The surface covered by the binder was a mostly helical patch on a protein-serine/threonine phosphatase from an unclassified Phytomonas. It combined methionine and leucine side chains with glutamines and charged residues. The binder was a nanobody that reached this patch with all three of its CDR loops. All structures and outcomes here were computed rather than measured, and only experiments could confirm these predictions.

Target sequence: MRNLLDAELDATNTAHRMRPHPPVTSVLDNQLFIGGLPDNEALQILRKEGVKHIINCCAQEYLTDPLIAEEFHAHNLECYDTADYFILHHDYEPFAKLLMNILQKQEKVFVHCIGGINRSVTLCCTFLMEMLQISPVAAVKKLRKNGRMYILDNVSFRHQLVDFYFQVVLPRINEEEVLHRA

Starting nanobody: QVQLQESGGGLVQAGGSLRLSCAASGRTRRLIVMGWFRKAPGKEREFVAAIQLPFDIIYYADSVKGRFAFSRDNAKNTVYLQMNSLKPEDTAVYYCVARRVFTSRLSLPEEYDYWGQGTQVTVSS

Predicted complex (target, then binder):
């Protein structure tokens, strides 16, 4: 699984290293938006789409502008983008609970870090994997289908996604598969 | 294949209480939502309550908030609906429901993969 995910990401990242991301990337039928620090173009898209919440995954580095925090319901996470940071252990459960509560209110949310490459992507891919019961490769493909091509260049975060899949998601899927094959 | 078996329905006076149970069996580890709907004669199926797994986040319809309490026994794959301060308008067949993947549209009956056979709750004046 790690080798398949690395091969998928490394080939595409090499091909897209110099290409800009779209201002936001939409998933979950336009309910969840992913990106980097929002510029004016991103904010205009968020307003047009009726986004009500912002989850800032890099709050320790870039505080949400007070005017943006008044316009949108701002939520702050202090996630680090380093090889030795266990983002899923530290941040995923509070992130996932917050995201579930927002989505269940039929409200839209923007999840971002600095570049929209690692922290926001890792947390959102983990949510997609757990909630849709899909593989890390399938979760990455959902982001890429909507234009976010250069992602997960933090190899530690890739491996955390794979470990989460095997420890949490796959046992749920294998219950069904084992029953079929018995 | 998931099977849902409700129990605990019956006849109760207004202001009384009942506790419904729903036992899930079969391939239950993939379930991400469990919940309750109800259907009264001449009405559409109405969302009552649901629990969103794995964090056990509970949602209630406005009509039952403060009177009904949802809970889960993970070890037994069983969910419960404690119904207090019952009113005649709570009279319905109550269905246990389940879904394998996330949905934000918990109130829509068509979102649920599995339905129990239902248990009758009758609240007399």
């Amino acid at each position: 699984m790690r080798n398949l995910l690395d091969a998928e990401l490394d080939a595409t990242n090499t091909a897209h290293r110099m290409r800009p991301h779209p201002p936001v990337t939409s998933v979950l039928d336009n309910q969840l938006f992913i990106g980097g620090l929002p510029d004016n173009e991103a904010l205009q898209i968020l307003r047009k789409e009726g986004v009500k919440h912002i989850i800032n995954c890099c709050a320790q580095e870039y505080l949400t502008d007070p005017l943006i925090a008044e316009e949108f319901h701002a939520h702050n996470l202090e996630c680090y983008d380093t090889a030795d940071y266990f983002i899923l252990h530290h941040d995923y459960e509070p992130f996932a609970k917050l995201l579930m509560n927002i989505l269940q209110k039929q409200e839209k949310v923007f999840v971002h870090c600095i570049g929209g490459i690692n922290r926001s992507v890792t947390l959102c891919c983990t949510f997609l994997m757990e909630m849709l019961q899909i593989s890390p490769v399938a979760a990455v493909k959902k982001l890429r289908k909507n234009g976010r091509m250069y992602i997960l260049d933090n190899v530690s975060f890739r491996h955390q996604l794979v470990d989460f899949y095997f420890q949490v998601v796959l046992p749920r899927i294998n219950e069904e598969e084992v029953l079929h094959r018995a | 294949q998931v099977q849902l078996q409700e129990s605990g329905g019956g006849l109760v006076q207004a202001g009384g209480s009942l506790r419904l149970s729903c036992a899930a069996s079969g391939r239950t580890r993939r379930l991400i939502v469990m919940g309750w709907f109800r259907k009264a004669p001449g009405k559409e199926r109405e969302f009552v309550a649901a629990i969103q797994l794995p964090f056990d986040i509970i949602y209630y319809a406005d009509s039952v908030k403060g009177r009904f309490a949802f809970s889960r026994d993970n070890a037994k794959n069983t969910v419960y609906l404690q119904m207090n301060s019952l009113k005649p308008e709570d009279t319905a067949v109550y269905y246990c429901v389940a879904r394998r993947v996330f949905t934000s549209r918990l109130s829509l009956p068509e979102e649920y993969d599995y339905w129990g056979q239902g248990t009758q709750v009758t609240v007399s004046s």

Residues are numbered sequentially along each chain, without an antibody numbering scheme. At the start, CDR1 lay against the target's Q133 and the stretch from R172 to H180. CDR2 covered the helix bearing A96, K97 and M100, while CDR3 reached L103, Q104, M131 and L132. Every mutation was made in the nanobody, and each mutant was compared with the incumbent, the best design up to that point.

## Mutant 1: position 101

V101->A scored below the incumbent. In CDR3, the valine had packed against the target's L132, whereas alanine only grazed the neighbouring M131. The binder's I32 also lost its contact with M131. Valine's branched side chain probably supplied hydrophobic surface that a lone methyl group could not replace.

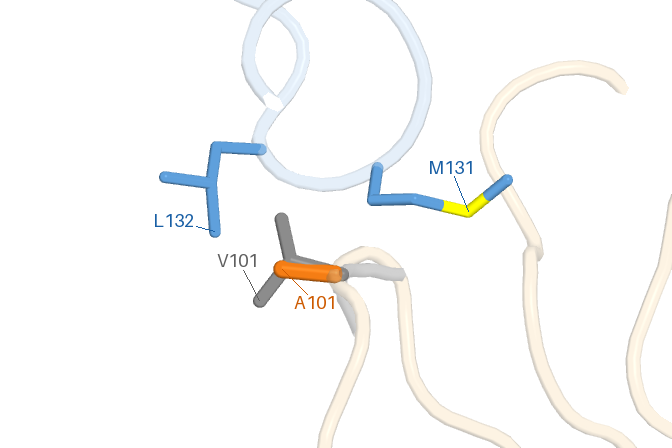
V101->A near target M131 and L132, with the old side chain in gray, the new one in orange and target residues in blue. Here and below, any dashes link polar atoms that lie close in one sampled model; the text counts only contacts that most of the models share.

## Mutant 2: position 104

With S104->H, the modelled interaction got weaker. This CDR3 serine had formed a hydrogen bond with the target's Q31, packed against L103 and made a backbone hydrogen bond to Q106. Histidine kept the L103 and Q106 contacts but merely rested against Q31. The larger ring may have been unable to place a polar atom where the small hydroxyl had sat.

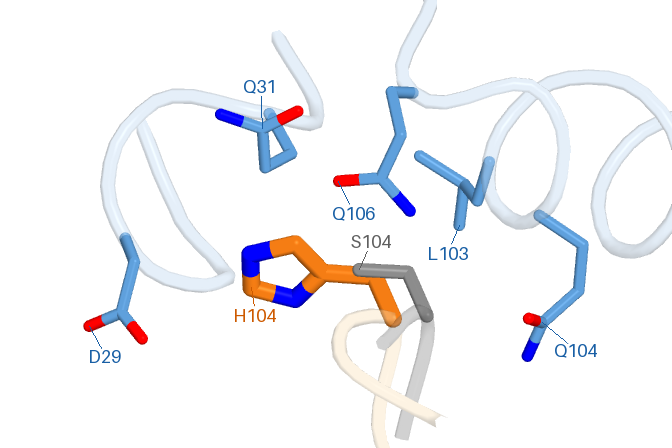
S104->H with target D29, Q31, L103, Q104 and Q106.

## Mutant 3: position 106

L106->V was expected to hurt binding. Both the old and new CDR3 side chains packed against the target's Q104, and the binder's F102 even gained a contact with target F127. The contacts therefore did not explain the result, although a shorter residue branching close to the backbone might have suited the loop less well.

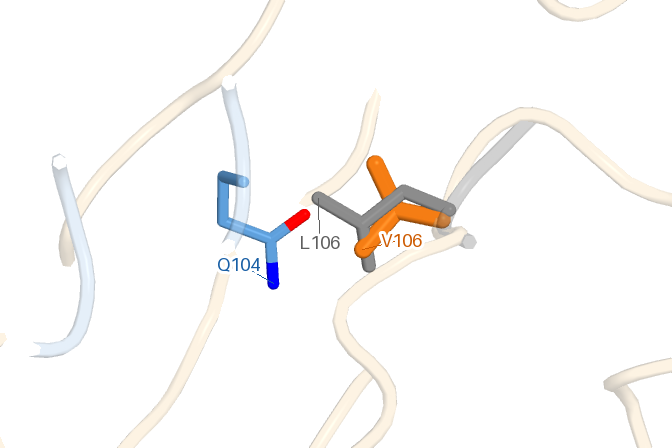
L106->V beside target Q104.

## Mutant 4: position 26

G26->M scored far below the incumbent. The CDR1 glycine had only brushed the target's E175, and methionine did no more with E176. The losses lay elsewhere: binder R30 gave up a hydrogen bond to target Q133, binder Q52 gave up its bond to target Q104, and binder I32 left target M131. Glycine permits backbone shapes that other residues resist, so replacing it may have shifted the loop and the way the nanobody sat.

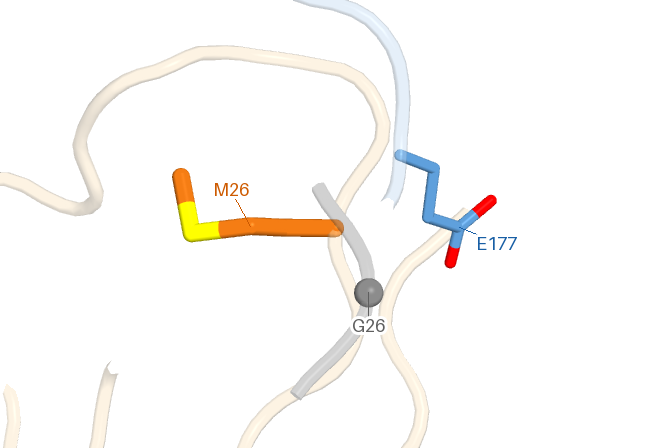
G26->M with target E177.

## Mutant 5: position 26

G26->I weakened the modelled interaction. Isoleucine found no lasting contact with the target. The binder's R27 gained packing and a salt bridge with target E175, but binder R29, I32 and I57 lost their packing against target E175, M131 and M100, respectively. Both replacements of this glycine thus disturbed other residues while adding little themselves, which suggested that its role lay in shaping CDR1.

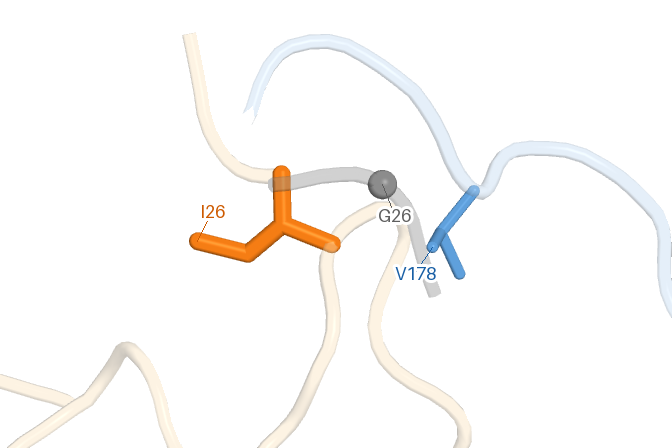
G26->I with target V178.

## Mutant 6: positions 52 and 57

Q52->N/I57->V scored about level with the incumbent. Both mutations shortened CDR2 side chains. Asparagine still packed against the target's M100 but lacked glutamine's hydrogen bond to Q104. Valine retained target M100, traded K97 for N101 and added a backbone hydrogen bond to Q104.

Around them, binder F55 gained contacts with target Y92, E130 and M131, while binder R30, I32 and P54 lost packing against target R172, M131 and E130, respectively. Gains and losses apparently balanced, and the pair was not kept.

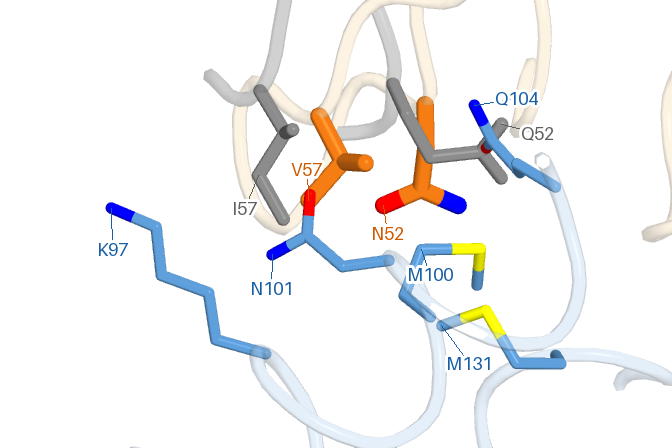
Q52->N/I57->V with target K97, M100, N101, Q104 and M131.

## Mutant 7: positions 27 and 57

The double mutation R27->Y/I57->V was expected to hurt. In CDR1, tyrosine preserved arginine's packing against the target's E176, L179 and H180, along with the hydrogen bond to H180. Being uncharged, it could not keep the salt bridge to E176. In CDR2, valine only skimmed target M100 and N101, where isoleucine had packed against K97 and M100. Binder R29 gained a contact with target R172. The lost charge pair or the looser CDR2 packing could each have been responsible.

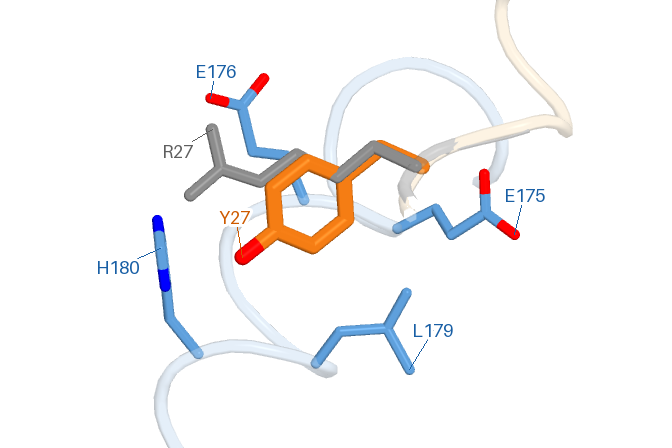
R27->Y with target E175, E176, L179 and H180.

## Mutant 8: positions 52 and 55

Q52->N/F55->L scored above the incumbent. Phenylalanine had lain against the target's E93, A96, K97 and M100. Leucine kept A96, K97 and M100 and exchanged the acidic E93 for the nonpolar M131. Asparagine lost the hydrogen bond to target Q104 and only lightly touched the two methionines.

Elsewhere, binder I32 moved from target M131 to Q133, binder P54 reached target R172, and binder Y59 formed a hydrogen bond with target N101. Binder R30 lost a hydrogen bond to target Q133 and its packing against R172. A compact aliphatic side chain may have fitted between the methionines better than a rigid ring, though this mutant alone could not separate the two mutations. Both were carried forward.

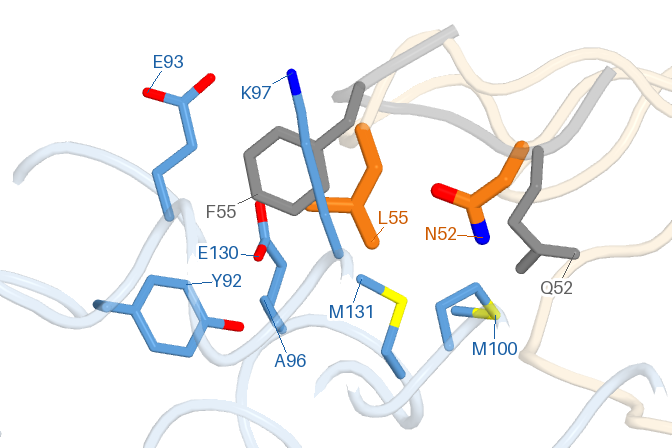
Q52->N/F55->L with target Y92, E93, A96, K97, M100, E130 and M131.

## Mutant 9: position 32

I32->G fell far below the new incumbent. The CDR1 isoleucine had packed against the target's Q133, and without it the nanobody could not be placed reliably on the target. Glycine removed the whole side chain and made the backbone more flexible, so it may have cost both a contact surface and support for the loop.

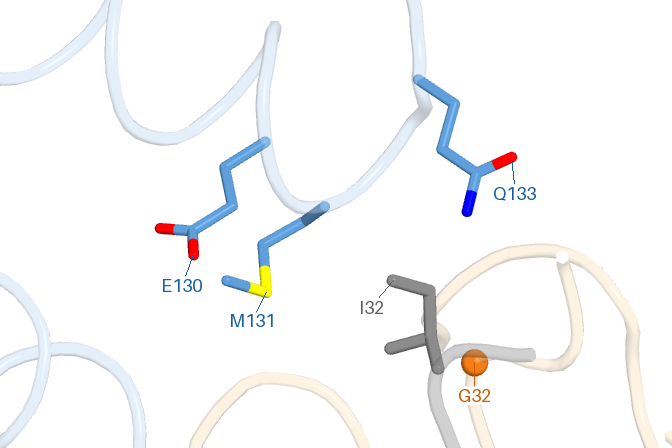
I32->G with target E130, M131 and Q133.

## Mutant 10: position 102

The modelled interaction became much weaker with F102->M. This CDR3 phenylalanine had packed against the target's L28, M100, L103 and M131, and its backbone had formed a hydrogen bond with that of M131. Methionine kept target M100 and M131 and reached E130, but lost both leucines and the backbone bond. Binder I32 also left target Q133. Hydrophobicity alone seemed insufficient here: the broad ring probably filled the site and held the backbone in place as a flexible chain could not.

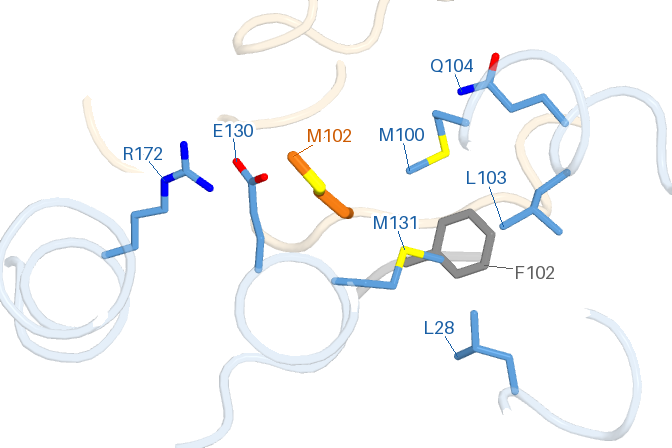
F102->M with target L28, M100, L103, Q104, E130, M131 and R172.

## Mutant 11: positions 29 and 54

R29->E/P54->S scored far below the incumbent. The CDR1 arginine had packed against the target's E175 and made a backbone hydrogen bond to it, while the CDR2 proline had rested on target E130, M131 and R172. The mutant had no dependable predicted arrangement, so its contacts could not be read. Glutamate may have been repelled by the acidic stretch around target E175, and serine may have loosened a turn that proline had stiffened. Neither effect was tested separately.

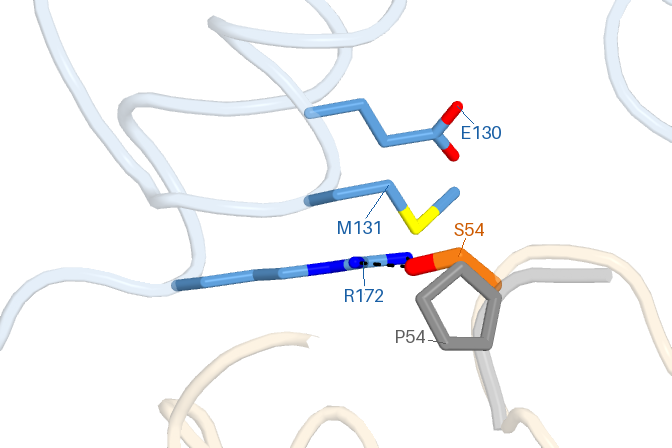
P54->S with target E130, M131 and R172.

## Mutant 12: positions 55 and 103

L55->F/T103->S gave a weaker modelled interaction. The restored CDR2 phenylalanine kept all of leucine's partners and added target E130. In CDR3, serine lost threonine's backbone hydrogen bond to target Q104 and made no persistent contact.

Binder N52 gained packing against target M100, and binder I57 gained contact with target N101 and a backbone bond to Q104. However, binder P54 left target E130 and R172, and binder I32 left target Q133. The result was consistent with a preference for leucine at position 55, but the serine could also have contributed.

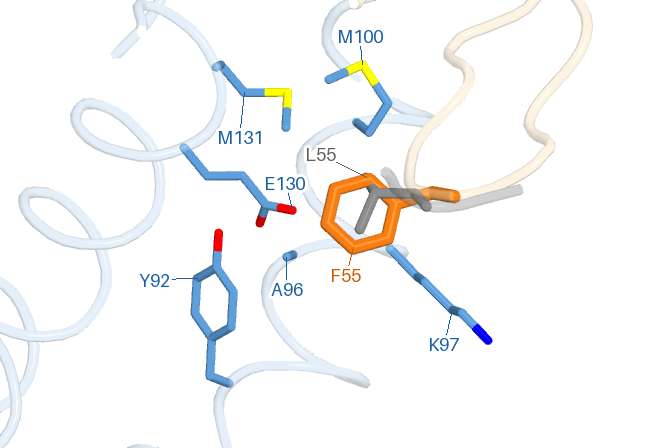
L55->F with target Y92, A96, K97, M100, E130 and M131.

## Mutant 13: position 104

S104->D was expected to hurt binding severely. Serine had been in contact with the target's Q31, L103 and Q106, but the aspartate mutant yielded no trustworthy placement. A carboxylate is costly to bury beside a leucine, and the target's nearby D29 may have repelled it. Together with the histidine result, this suggested that the site suited a small, neutral, polar side chain.

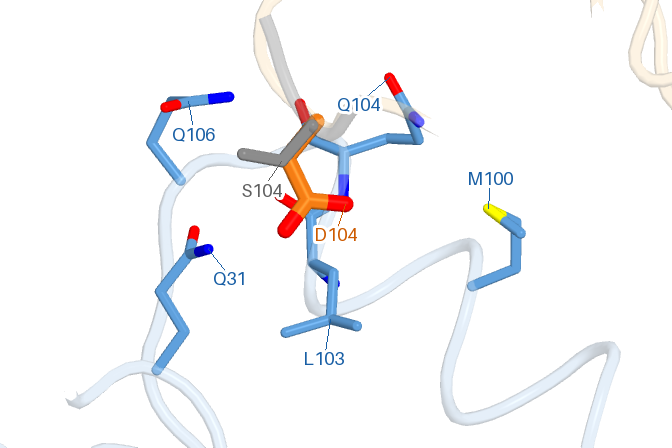
S104->D laid onto the incumbent's pose, with target Q31, M100, L103, Q104 and Q106.

## Mutant 14: position 57

I57->V, this time on its own, strengthened the modelled interaction. Valine kept isoleucine's packing against the target's K97 and M100 and added N101. Binder N52 settled onto target M100, and binder Y59 traded its hydrogen bond to target N101 for packing against K105. Binder T103 lost its backbone bond to target Q104.

The smaller side chain may have let CDR2 sit closer to the helix, but the benefit seemed to depend on context, since earlier pairs containing it had not helped. This mutant differed from mutant 6 only in having leucine at position 55, which indirectly supported that leucine too. V57 joined N52 and L55 in the incumbent.

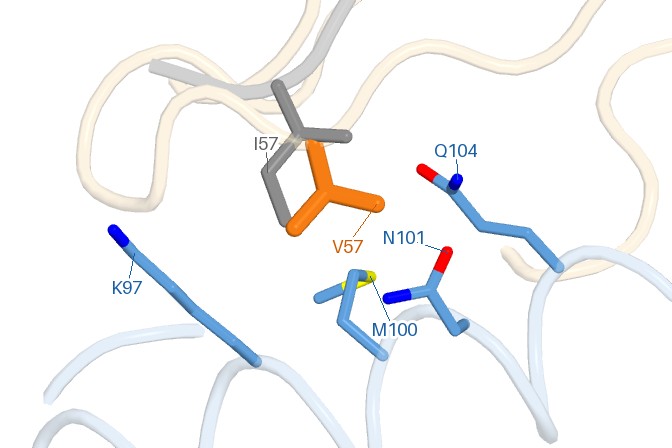
I57->V with target K97, M100, N101 and Q104.

## Mutant 15: positions 29 and 102

R29->Q/F102->N scored far below the incumbent, and its position on the target was left uncertain. Glutamine removed the positive charge from a CDR1 residue that had lain against target E175. Asparagine put a small polar group where the CDR3 ring had met target L28, M100, L103 and M131. Given the earlier methionine result, losing the ring was a plausible cause, although a contribution from position 29 could not be excluded.

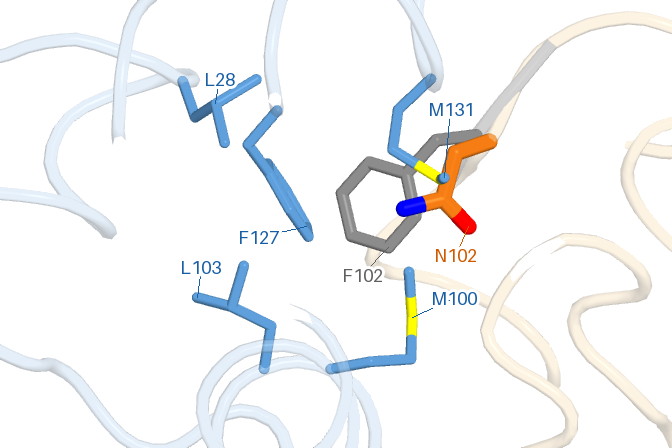
F102->N laid onto the incumbent's pose, with target L28, M100, L103, F127 and M131.

## Mutant 16: position 105

R105->N made the modelled interaction much weaker. The CDR3 arginine had made only glancing contact with the target's D29 and Q106. Asparagine packed against Q106, while binder Y59 lost its contact with target K105. These small changes hardly accounted for so large a drop. Arginine's attraction to the acidic D29 may have mattered even without close contact.

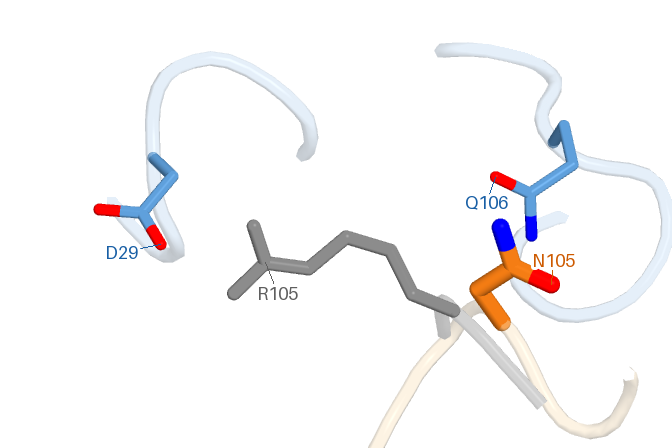
R105->N with target D29 and Q106.

## Mutant 17: position 33

V33->D scored above the incumbent and was kept. Neither side chain at this CDR1 position made sustained contact with the target, so the effect was presumably indirect. Binder I32 moved from target Q133 back to M131, binder N52 also packed against M131, and binder V57 gained a backbone hydrogen bond to target Q104. Binder T28 and R29 lost their backbone bonds to target E175. Aspartate may have shifted the loops toward the methionine patch, though the contacts did not reveal how.

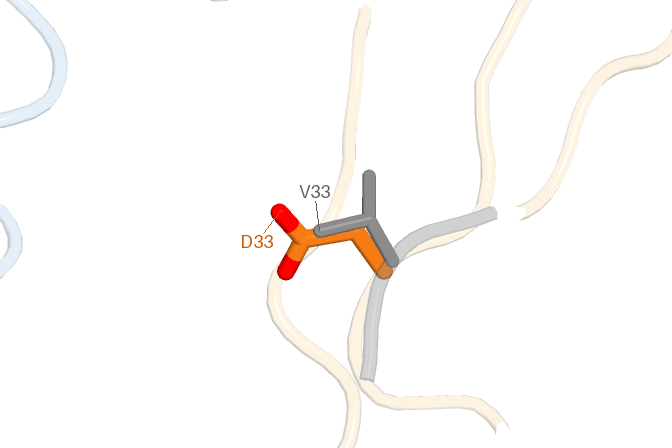
V33->D, with no target residue close enough to be drawn.

## The resulting design

Mutant 17 was the best design overall, carrying V33->D/Q52->N/F55->L/I57->V. It scored far above the starting nanobody, and its interface was predicted with confidence.

Final nanobody: QVQLQESGGGLVQAGGSLRLSCAASGRTRRLIDMGWFRKAPGKEREFVAAINLPLDVIYYADSVKGRFAFSRDNAKNTVYLQMNSLKPEDTAVYYCVARRVFTSRLSLPEEYDYWGQGTQVTVSS

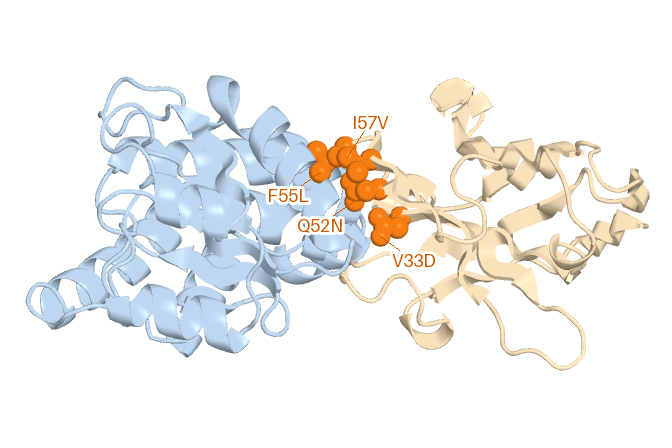
The whole final complex, with the target in pale blue, the binder in pale orange and the side chains that differ from the start as orange spheres.

## What the predictions favored

The predictions favored nonpolar coverage of the target's M100, L103, M131 and L132. In CDR3, this meant an aromatic ring at position 102, with its backbone bonded to target M131, and valine rather than alanine at 101 against target L132. Binder I32 and P54 also covered target M131. In CDR2, the compact combination of N52, L55 and V57 suited the methionines and the helix running from target A96 to Q104.

Polar contacts bordered this core. Binder R30 and R100 made backbone hydrogen bonds to target Q133, and binder R105 formed a salt bridge with target D29 in the final model. Binder V57 made a backbone bond to target Q104, against which binder Y59 and L106 also packed. Away from direct contact, the predictions preferred glycine at binder position 26 and aspartate at 33.

The changes to avoid in the binder, on these predictions, were adding bulk at 26, stripping the side chain from 32, removing the ring at 102, replacing the small serine at 104 with a bulky or acidic residue, swapping R105 for a short neutral one, and shortening V101 or L106. Mutations at binder R27, R29, P54 and T103 scored lower only as parts of pairs, so their individual requirements remained unresolved.